Scientist: This site on a Kineococcus anti-anti-sigma factor sets acidic loops beside a greasy helical patch edged with arginine. How does an antibody Fv satisfy both?

Target: MTSNDAFSGPPGSVDVRLTGDHVVVCLAGEVDAYLGPDLVRCVDQALAARLPVVVEAARVTFMDSTGLGFLARLASRSGERRITLDGAPDVVRHLVHRARLDGMIDFTPAP

Starting heavy and light chains: VH: QVQLVESGPGRVKPSQTLSLTCTVSGDSISSPGYSWNWIRQPAGKELEWIGRIGPDGRTKYNPSLKSRVTISVDRSKNEFSLTLNSVTAADTAVYFCGRGLGGYEFGYWGQGTLVTVSS VL: AIQMTQSPSTLSASVGDRVTITCRASQDIKNYLAWYQQKPGKAPKLLIYDADNLESGVPTRFSGSGSGTEFTLTISSLQPDDFASYYCQQRLLFGTFGRGTKVEIK

The predicted pose of the binder on its target:
Amino acid sequence: MTSNDAFSGPPGSVDVRLTGDHVVVCLAGEVDAYLGPDLVRCVDQALAARLPVVVEAARVTFMDSTGLGFLARLASRSGERRITLDGAPDVVRHLVHRARLDGMIDFTPAP
Amino acid sequence: QVQLVESGPGRVKPSQTLSLTCTVSGDSISSPGYSWNWIRQPAGKELEWIGRIGPDGRTKYNPSLKSRVTISVDRSKNEFSLTLNSVTAADTAVYFCGRGLGGYEFGYWGQGTLVTVSS
Amino acid sequence: AIQMTQSPSTLSASVGDRVTITCRASQDIKNYLAWYQQKPGKAPKLLIYDADNLESGVPTRFSGSGSGTEFTLTISSLQPDDFASYYCQQRLLFGTFGRGTKVEIK
Repeated sequence: MTSNDAFSGPPGSVDVRLTGDHVVVCLAGEVDAYLGPDLVRCVDQALAARLPVVVEAARVTFMDSTGLGFLARLASRSGERRITLDGAPDVVRHLVHRARLDGMIDFTPAP
Repeated sequence: QVQLVESGPGRVKPSQTLSLTCTVSGDSISSPGYSWNWIRQPAGKELEWIGRIGPDGRTKYNPSLKSRVTISVDRSKNEFSLTLNSVTAADTAVYFCGRGLGGYEFGYWGQGTLVTVSS
Repeated sequence: AIQMTQSPSTLSASVGDRVTITCRASQDIKNYLAWYQQKPGKAPKLLIYDADNLESGVPTRFSGSGSGTEFTLTISSLQPDDFASYYCQQRLLFGTFGRGTKVEIK
């Protein structure tokens, strides 16, 4: 059970937008259980478009099991389409490796 | 090499405030990816996570302690601190600081410091 | 809150024995489970992350298994350095630890 009572300080964010021929999921800041409802909503929105998904992660500063679970759900529900993780900090790439998600996720550096 | 070192008084009187500092070397508490945690262990008992502070200063506390706990950072000294108010004998424990990966994976720990709550 | 039940609480064993420690979660925690070793007067040491992944530098006689609610730490051939307390930790919500298993010399 996530509780907003447990958190203080600047929250992270998640946002979804369409950019022509793909979906962009923008993650920023500290991605933790505070974002849980928004992350669930964003998975549903991203997959409903039935387009390739790019997760922009350049502004992510922290990620726990909530964030990794989000990436796992998004990747697994994308079917044969892989998701792309764009601009991820080294520690996020490391966490994806440790969670054994790198077979389902492509990485690109930030432009 | 990342190192964490706890410091603070070894004894605190009941009803007073326990204050501890963890000095971090070999890594920056402001760099992305890691959280900075306090964990305690009463003698012969299980470990208890107290709370954490992230790179952006965002805190999360154990619900059982949240009304009494504050974790803060001093970025200029590369330190983070624990304040626990209104202590009782039940707060006697070895207190560890730890670096968290993925929230709760603690690969680096301080050596621990015993805090005894007694008159 | 997610409760972690570890068994046994104490285990007497000899060098060379195969040691098995179990951890049970009160709800599905998928593979979000870690194992730590702790010797008296020392900080815990991470052994296994995500149920079955061996942390770098940990001897291969240590292995983890399980998912969901049932998890096992195995030491295939106990060495003198392995007499210690072992803790499981769920990493899903607030990082709850089990009560520990003390492995003692018989």

Colleague: Every structure and binding effect here comes from computation rather than measurement. Numbering runs sequentially along each chain, and each candidate is compared with the incumbent, the best design so far.

Scientist: What about heavy Gly102 to Asn and Gly103 to Gln in CDR-H3, with light Leu92 to Ile in CDR-L3?

Colleague: The predicted effect is strongly negative. The glycines skim target Met63 and Asp64, and the leucine grazes target Ser65. The candidate has no reliable pose, so the cause is unclear.

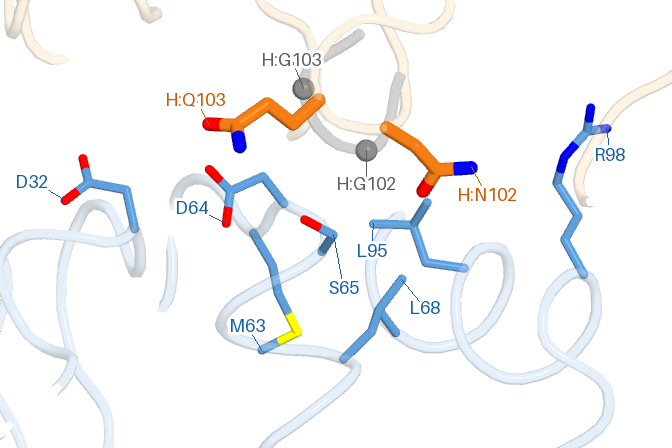
Heavy Gly102 to Asn and Gly103 to Gln overlaid on the earlier pose near target Met63 and Asp64, with old side chains gray, new ones orange and target residues blue. The close-ups each come from a single predicted structure, whose polar contacts are dashed; only those that persist from model to model count as bonds in the text.

Scientist: Heavy Pro55 to Gly and Asp56 to Asn, in CDR-H2?

Colleague: That has a negative predicted effect. Glycine gives up proline's packing against target Glu30, Thr61 and Phe62. Asparagine removes a like-charge pairing with Glu30, but loses the hydrogen bonds to Glu30 and Thr61, perhaps a poor exchange.

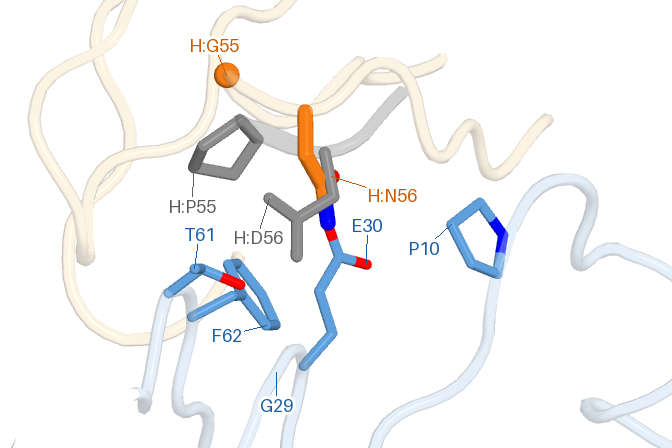
Heavy Pro55 to Gly and Asp56 to Asn beside target Glu30, Thr61 and Phe62.

Scientist: Light Tyr32 to Ser in CDR-L1, with light Tyr49 to Asp in the framework?

Colleague: The predicted effect is neutral. Light Asp49 and Asp50 form salt bridges with target Arg98, replacing Tyr49's packing. Lost contacts may offset that: light Ser32 leaves target Ser65, and heavy Leu101 leaves target His94 and Arg98.

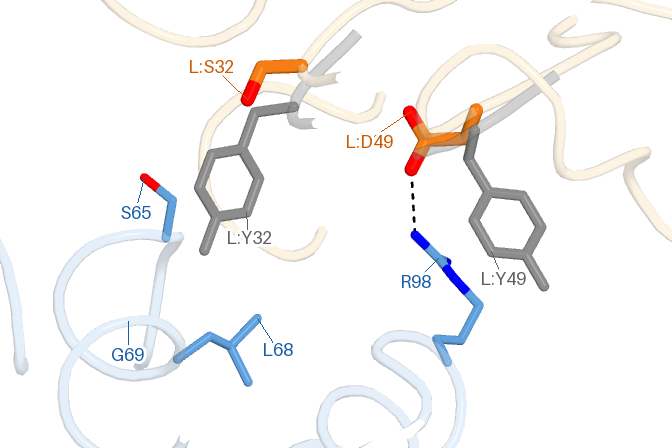
Light Tyr32 to Ser and Tyr49 to Asp with target Ser65 and Arg98.

Scientist: Heavy Ser35 to Asn in CDR-H1, plus light Phe94 to Arg in CDR-L3?

Colleague: Strongly negative, the prediction says. The original residues rest against target Phe62 and Ala6 respectively. Larger polar groups may suit those nonpolar partners poorly, but no dependable pose emerges.

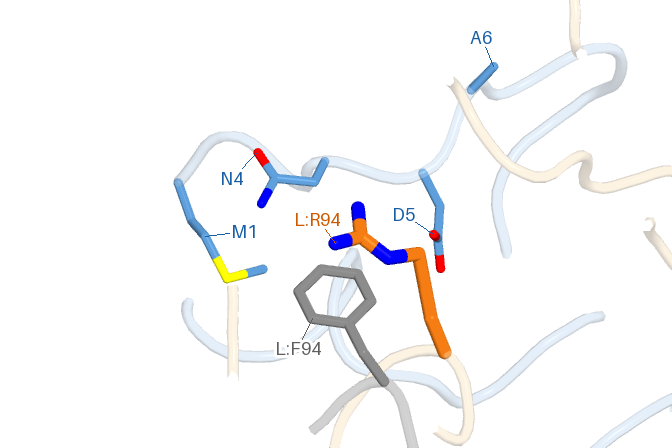
Light Phe94 to Arg near target Asp5 and Ala6.

Scientist: And heavy Thr59 to Gln in CDR-H2, with light Tyr49 to Asp?

Colleague: Predicted binding is essentially unchanged. Glutamine keeps the backbone hydrogen bond to target Ser8 and adds another. Light Asp49 again pairs with target Arg98, while heavy Leu101 again loses packing. Extra polar bonds need not pay, since they compete with water.

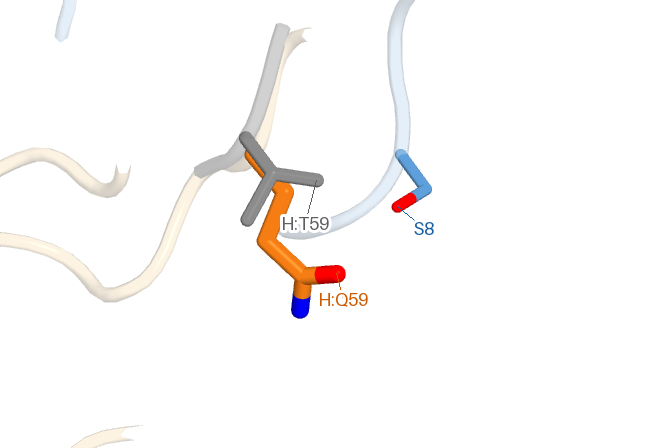
Heavy Thr59 to Gln beside target Ser8.

Scientist: How about heavy Gly33 to Tyr in CDR-H1 and Arg52 to Lys in CDR-H2?

Colleague: The predicted effect is negative, and the pose changes. Gly33's backbone bond to target Thr61 disappears, as do Arg52's contacts with target Phe62 and Asp64. Tyrosine instead lies against target Leu18 and Gln45, and lysine pairs with target Asp21. One or both originals probably help position the antibody.

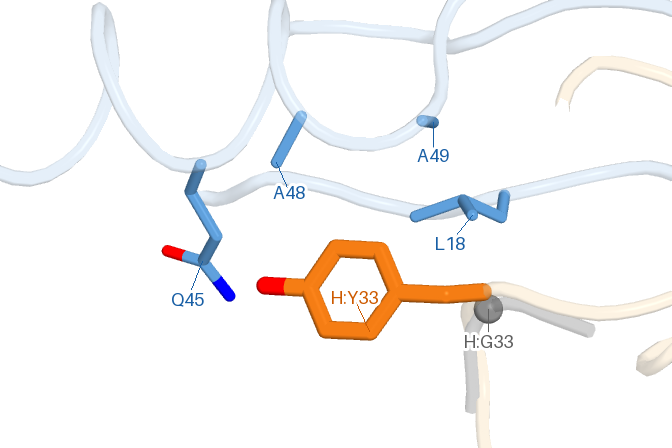
Heavy Gly33 to Tyr near target Leu18, Gln45, Ala48 and Ala49, with the old binder overlaid on the new pose.

Scientist: Heavy Asp56 to Ser and Arg58 to Met, both in CDR-H2?

Colleague: They have a strongly negative predicted effect, with no credible pose. Asp56 hydrogen-bonds to target Thr61, while Arg58 bonds to target Gly9's backbone and pairs with target Asp32. Methionine can do neither of arginine's jobs, which may contribute.

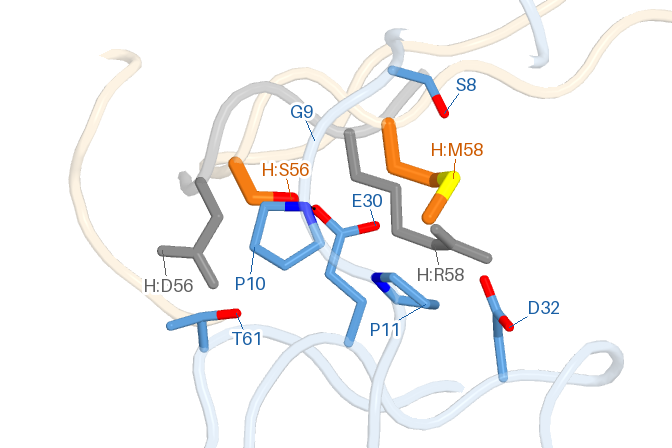
Heavy Asp56 to Ser and Arg58 to Met near target Gly9, Glu30, Asp32 and Thr61.

Scientist: Heavy Gly57 to Asn in CDR-H2, with Leu101 to Ser in CDR-H3?

Colleague: Here the predicted effect is sharply negative. Gly57 only brushes the target, but Leu101 covers target His94, Leu95 and Arg98. Small, polar serine would plausibly leave that patch bare, though no settled pose confirms it.

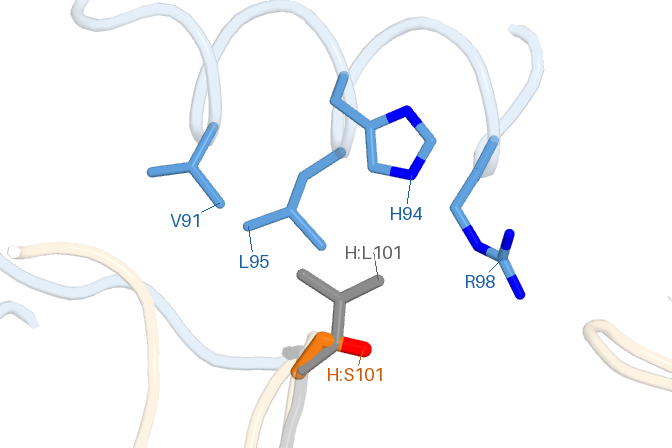
Heavy Leu101 to Ser overlaid on the earlier pose, near target His94, Leu95 and Arg98.

Scientist: Heavy Tyr104 to Phe in CDR-H3, with light Leu92 to Asn?

Colleague: The predicted effect is positive, making this the incumbent. Asparagine hydrogen-bonds to target Ser65, which leucine only grazed, so a polar partner seems to suit that hydroxyl. Neither ring at heavy 104 makes steady target contact, leaving its share unexplained.

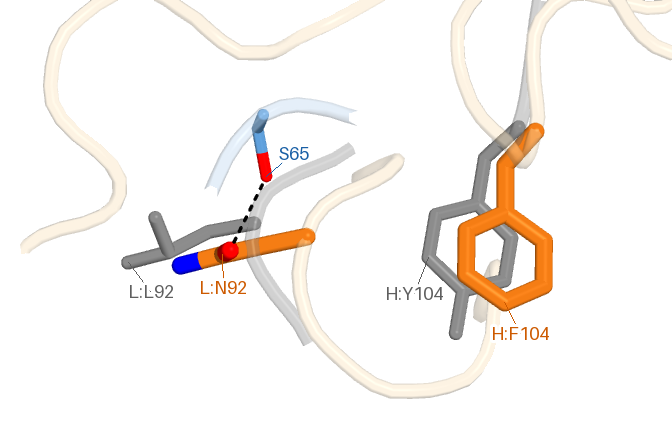
Heavy Tyr104 to Phe and light Leu92 to Asn, with target Ser65.

Scientist: Heavy Ser35 to Thr, Asp56 to Asn and Leu101 to Ile?

Colleague: Together their predicted effect is strongly negative, and the pose is unresolved. These modest substitutions disturb contacts with target Phe62, Thr61 and Leu95 at once. An earlier candidate keeps a pose with Asn56, so the newly beta-branched side chains are suspects.

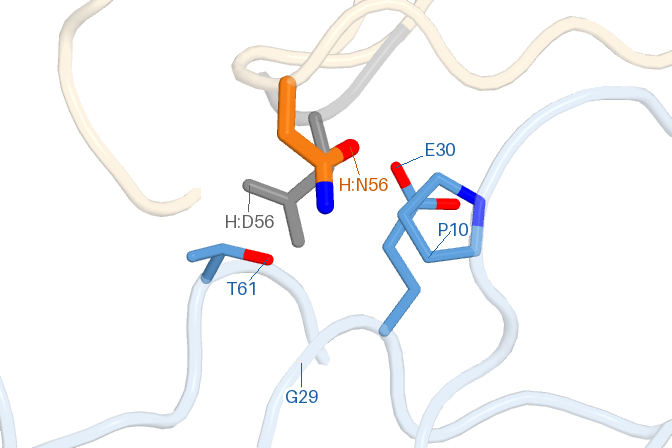
Heavy Asp56 to Asn beside target Glu30 and Thr61.

Scientist: What of heavy Tyr61 to Arg in CDR-H2, with Leu101 to Pro?

Colleague: The prediction is very negative, with no trustworthy pose. Tyr61 starts out bonded to target Ala6 through its backbone, which arginine could also supply. Proline might distort CDR-H3 and uncover target Leu95, but the mutations cannot be separated.

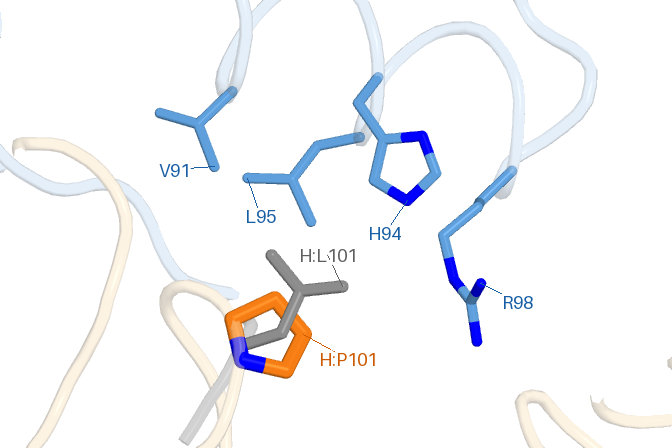
Heavy Leu101 to Pro overlaid on the earlier pose, near target Val91, His94 and Leu95.

Scientist: Heavy Gly102 to Leu and Glu105 to His, in CDR-H3?

Colleague: A strongly negative effect is predicted, and placement becomes uncertain. Leucine adds bulk where glycine skims target Met63. Histidine removes the charge that pairs with target Arg98, a plausible cost.

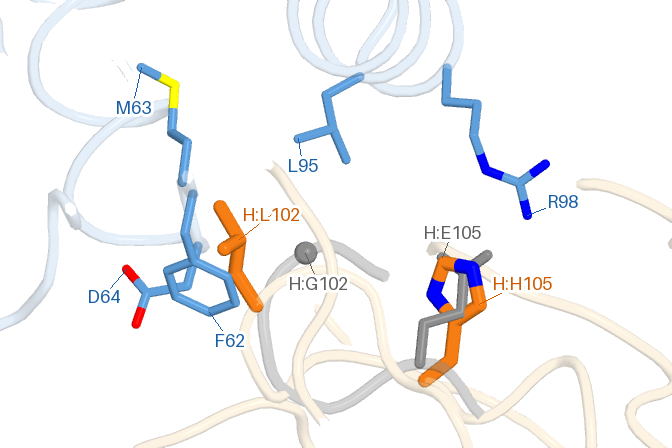
Heavy Gly102 to Leu and Glu105 to His overlaid on the earlier pose, near target Met63 and Arg98.

Scientist: Heavy Lys60 to Ala in CDR-H2, with Gly103 to Ile?

Colleague: The predicted effect is negative. Alanine keeps contact with target Phe7 but loses Ala6, and heavy Tyr34 leaves target Val91. Isoleucine presses on target Asp64 and Ser65, polar residues that may dislike a greasy cover.

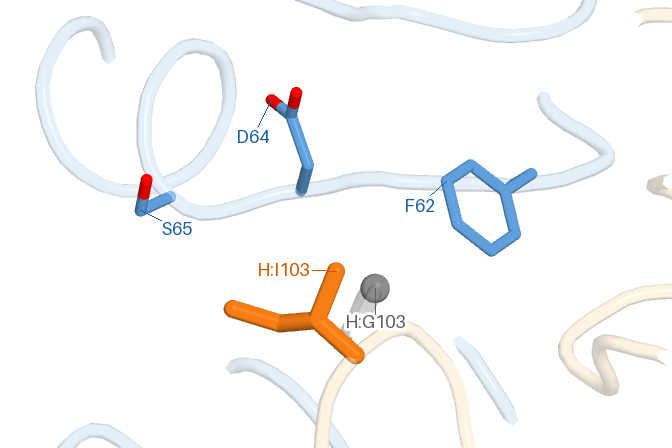
Heavy Gly103 to Ile beside target Phe62, Asp64 and Ser65.

Scientist: Heavy Pro55 to Glu and Asp56 to Gly?

Colleague: Neutral, as predicted binding goes. Both positions now only graze target Glu30 and Thr61, losing packing and hydrogen bonds. Heavy Arg52 trades its salt bridge to target Asp64 for bridges to Glu30 and Asp32, which may compensate.

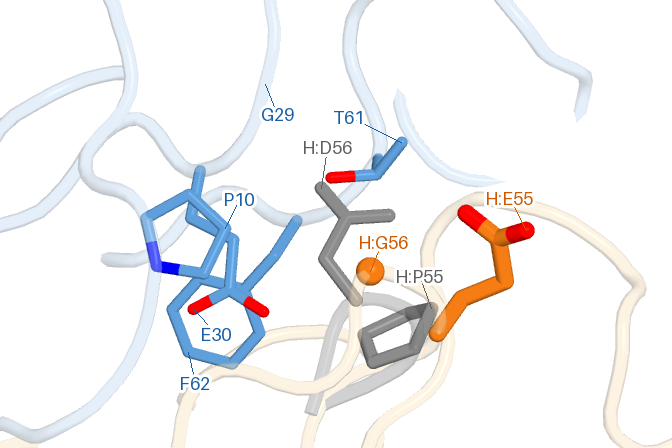
Heavy Pro55 to Glu and Asp56 to Gly near target Glu30, Thr61 and Phe62.

Scientist: Heavy Tyr34 to Val in CDR-H1 and Lys60 to Ser, plus light Asn53 to Ser in CDR-L2?

Colleague: Their predicted effect is heavily negative, without a convincing pose. The originals reach target Val91, Phe7 and Arg100 respectively, and shortening all three may remove too much support.

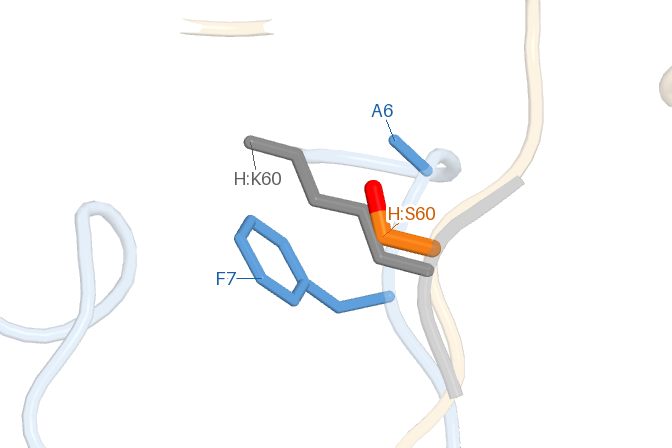
Heavy Lys60 to Ser overlaid on the earlier pose, near target Ala6 and Phe7.

Scientist: Heavy Gly57 to Ala and Lys60 to Arg?

Colleague: The predicted effect is positive, and this becomes the incumbent. Alanine, like glycine, only skims target Ser8 and Glu30. Arginine keeps target Phe7 but loses Ala6, while heavy Pro32 gains target Pro89. These contacts explain little, though alanine might stiffen the loop.

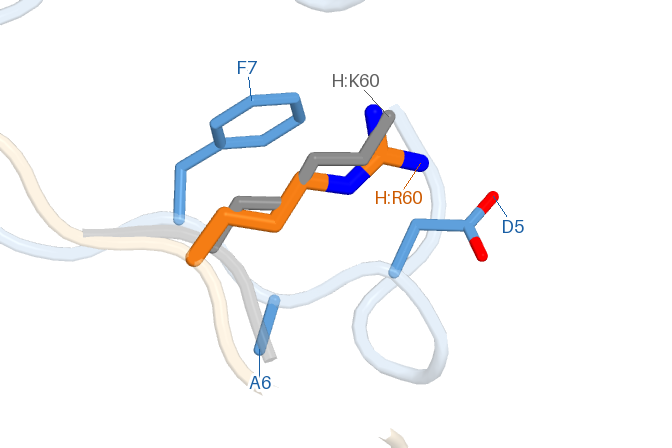
Heavy Lys60 to Arg near target Asp5, Ala6 and Phe7.

Scientist: Heavy Arg58 to His, Leu101 to Phe and Gly102 to His?

Colleague: A positive predicted effect gives a new incumbent. His58 swaps the salt bridge to target Asp32 for a hydrogen bond, and packs against target Pro10, Pro11 and Tyr34. Phe101 keeps leucine's contacts with target Val91, His94 and Leu95, and adds Arg98. His102 nestles against target Phe62, Val92 and Leu95 while bonding to the Met63 and Val91 backbones. A ring that both packs and bonds seems apt there, although the three mutations share the credit.

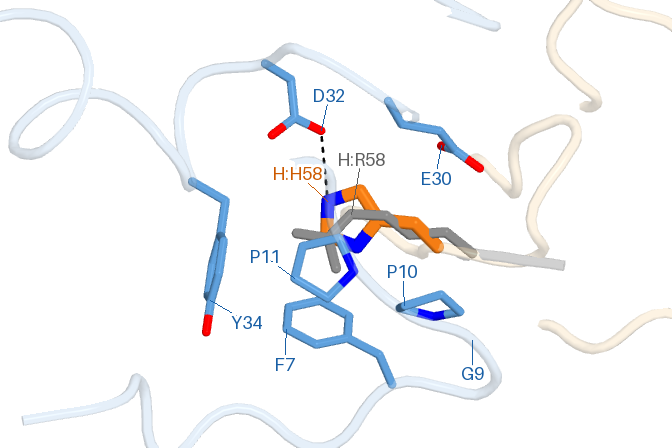
Heavy Arg58 to His among target Pro10, Pro11, Glu30, Asp32 and Tyr34.

Scientist: Heavy Pro32 to Trp in CDR-H1, with Glu105 to Asn?

Colleague: The predicted effect is strongly negative, with no clear pose. Tryptophan may crowd target Thr61, where proline rests, and asparagine cannot keep the salt bridge to target Arg98.

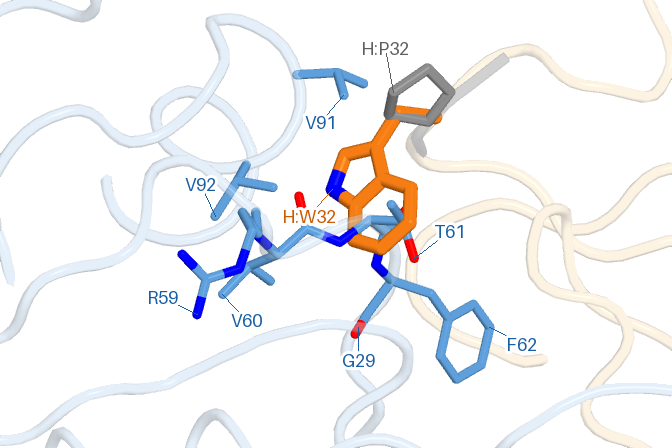
Heavy Pro32 to Trp overlaid on the earlier pose, near target Thr61 and Phe62.

Scientist: Which design comes out best?

Colleague: The one carrying heavy Ala57, His58, Arg60, Phe101, His102 and Phe104 with light Asn92. Its modelled interface is confident, and its predicted binding is far better than the start's.

Its sequences: VH: QVQLVESGPGRVKPSQTLSLTCTVSGDSISSPGYSWNWIRQPAGKELEWIGRIGPDAHTRYNPSLKSRVTISVDRSKNEFSLTLNSVTAADTAVYFCGRGFHGFEFGYWGQGTLVTVSS VL: AIQMTQSPSTLSASVGDRVTITCRASQDIKNYLAWYQQKPGKAPKLLIYDADNLESGVPTRFSGSGSGTEFTLTISSLQPDDFASYYCQQRNLFGTFGRGTKVEIK

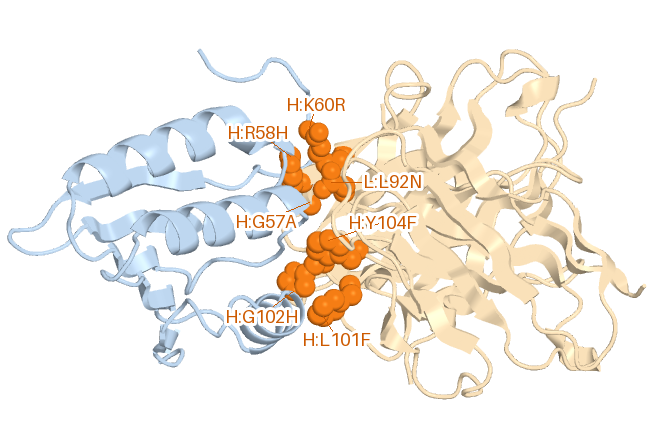
The final complex, with target pale blue, binder pale orange and changed side chains as orange spheres.

Scientist: So what does this target want?

Colleague: The predictions favor rings at heavy 101, 102 and 104 around target Leu95, with His102 also bonding to backbone. Phe104 reaches that leucine and target Leu68 in the final model. The acidic loops suit hydrogen-bonding heavy His58 and positive heavy Arg52, beside small Ala57. Target Ser65 suits polar light Asn92, and target Arg98 an acid at heavy 105. Compact heavy Pro32, Gly33 and Ser35 fit against target Thr61 and Phe62.

The predictions discourage enlarging those three residues or heavy Gly103, putting Ser, Ile or Pro at heavy 101, and removing heavy Glu105's charge. Every candidate combines mutations, so each single-position preference remains an inference.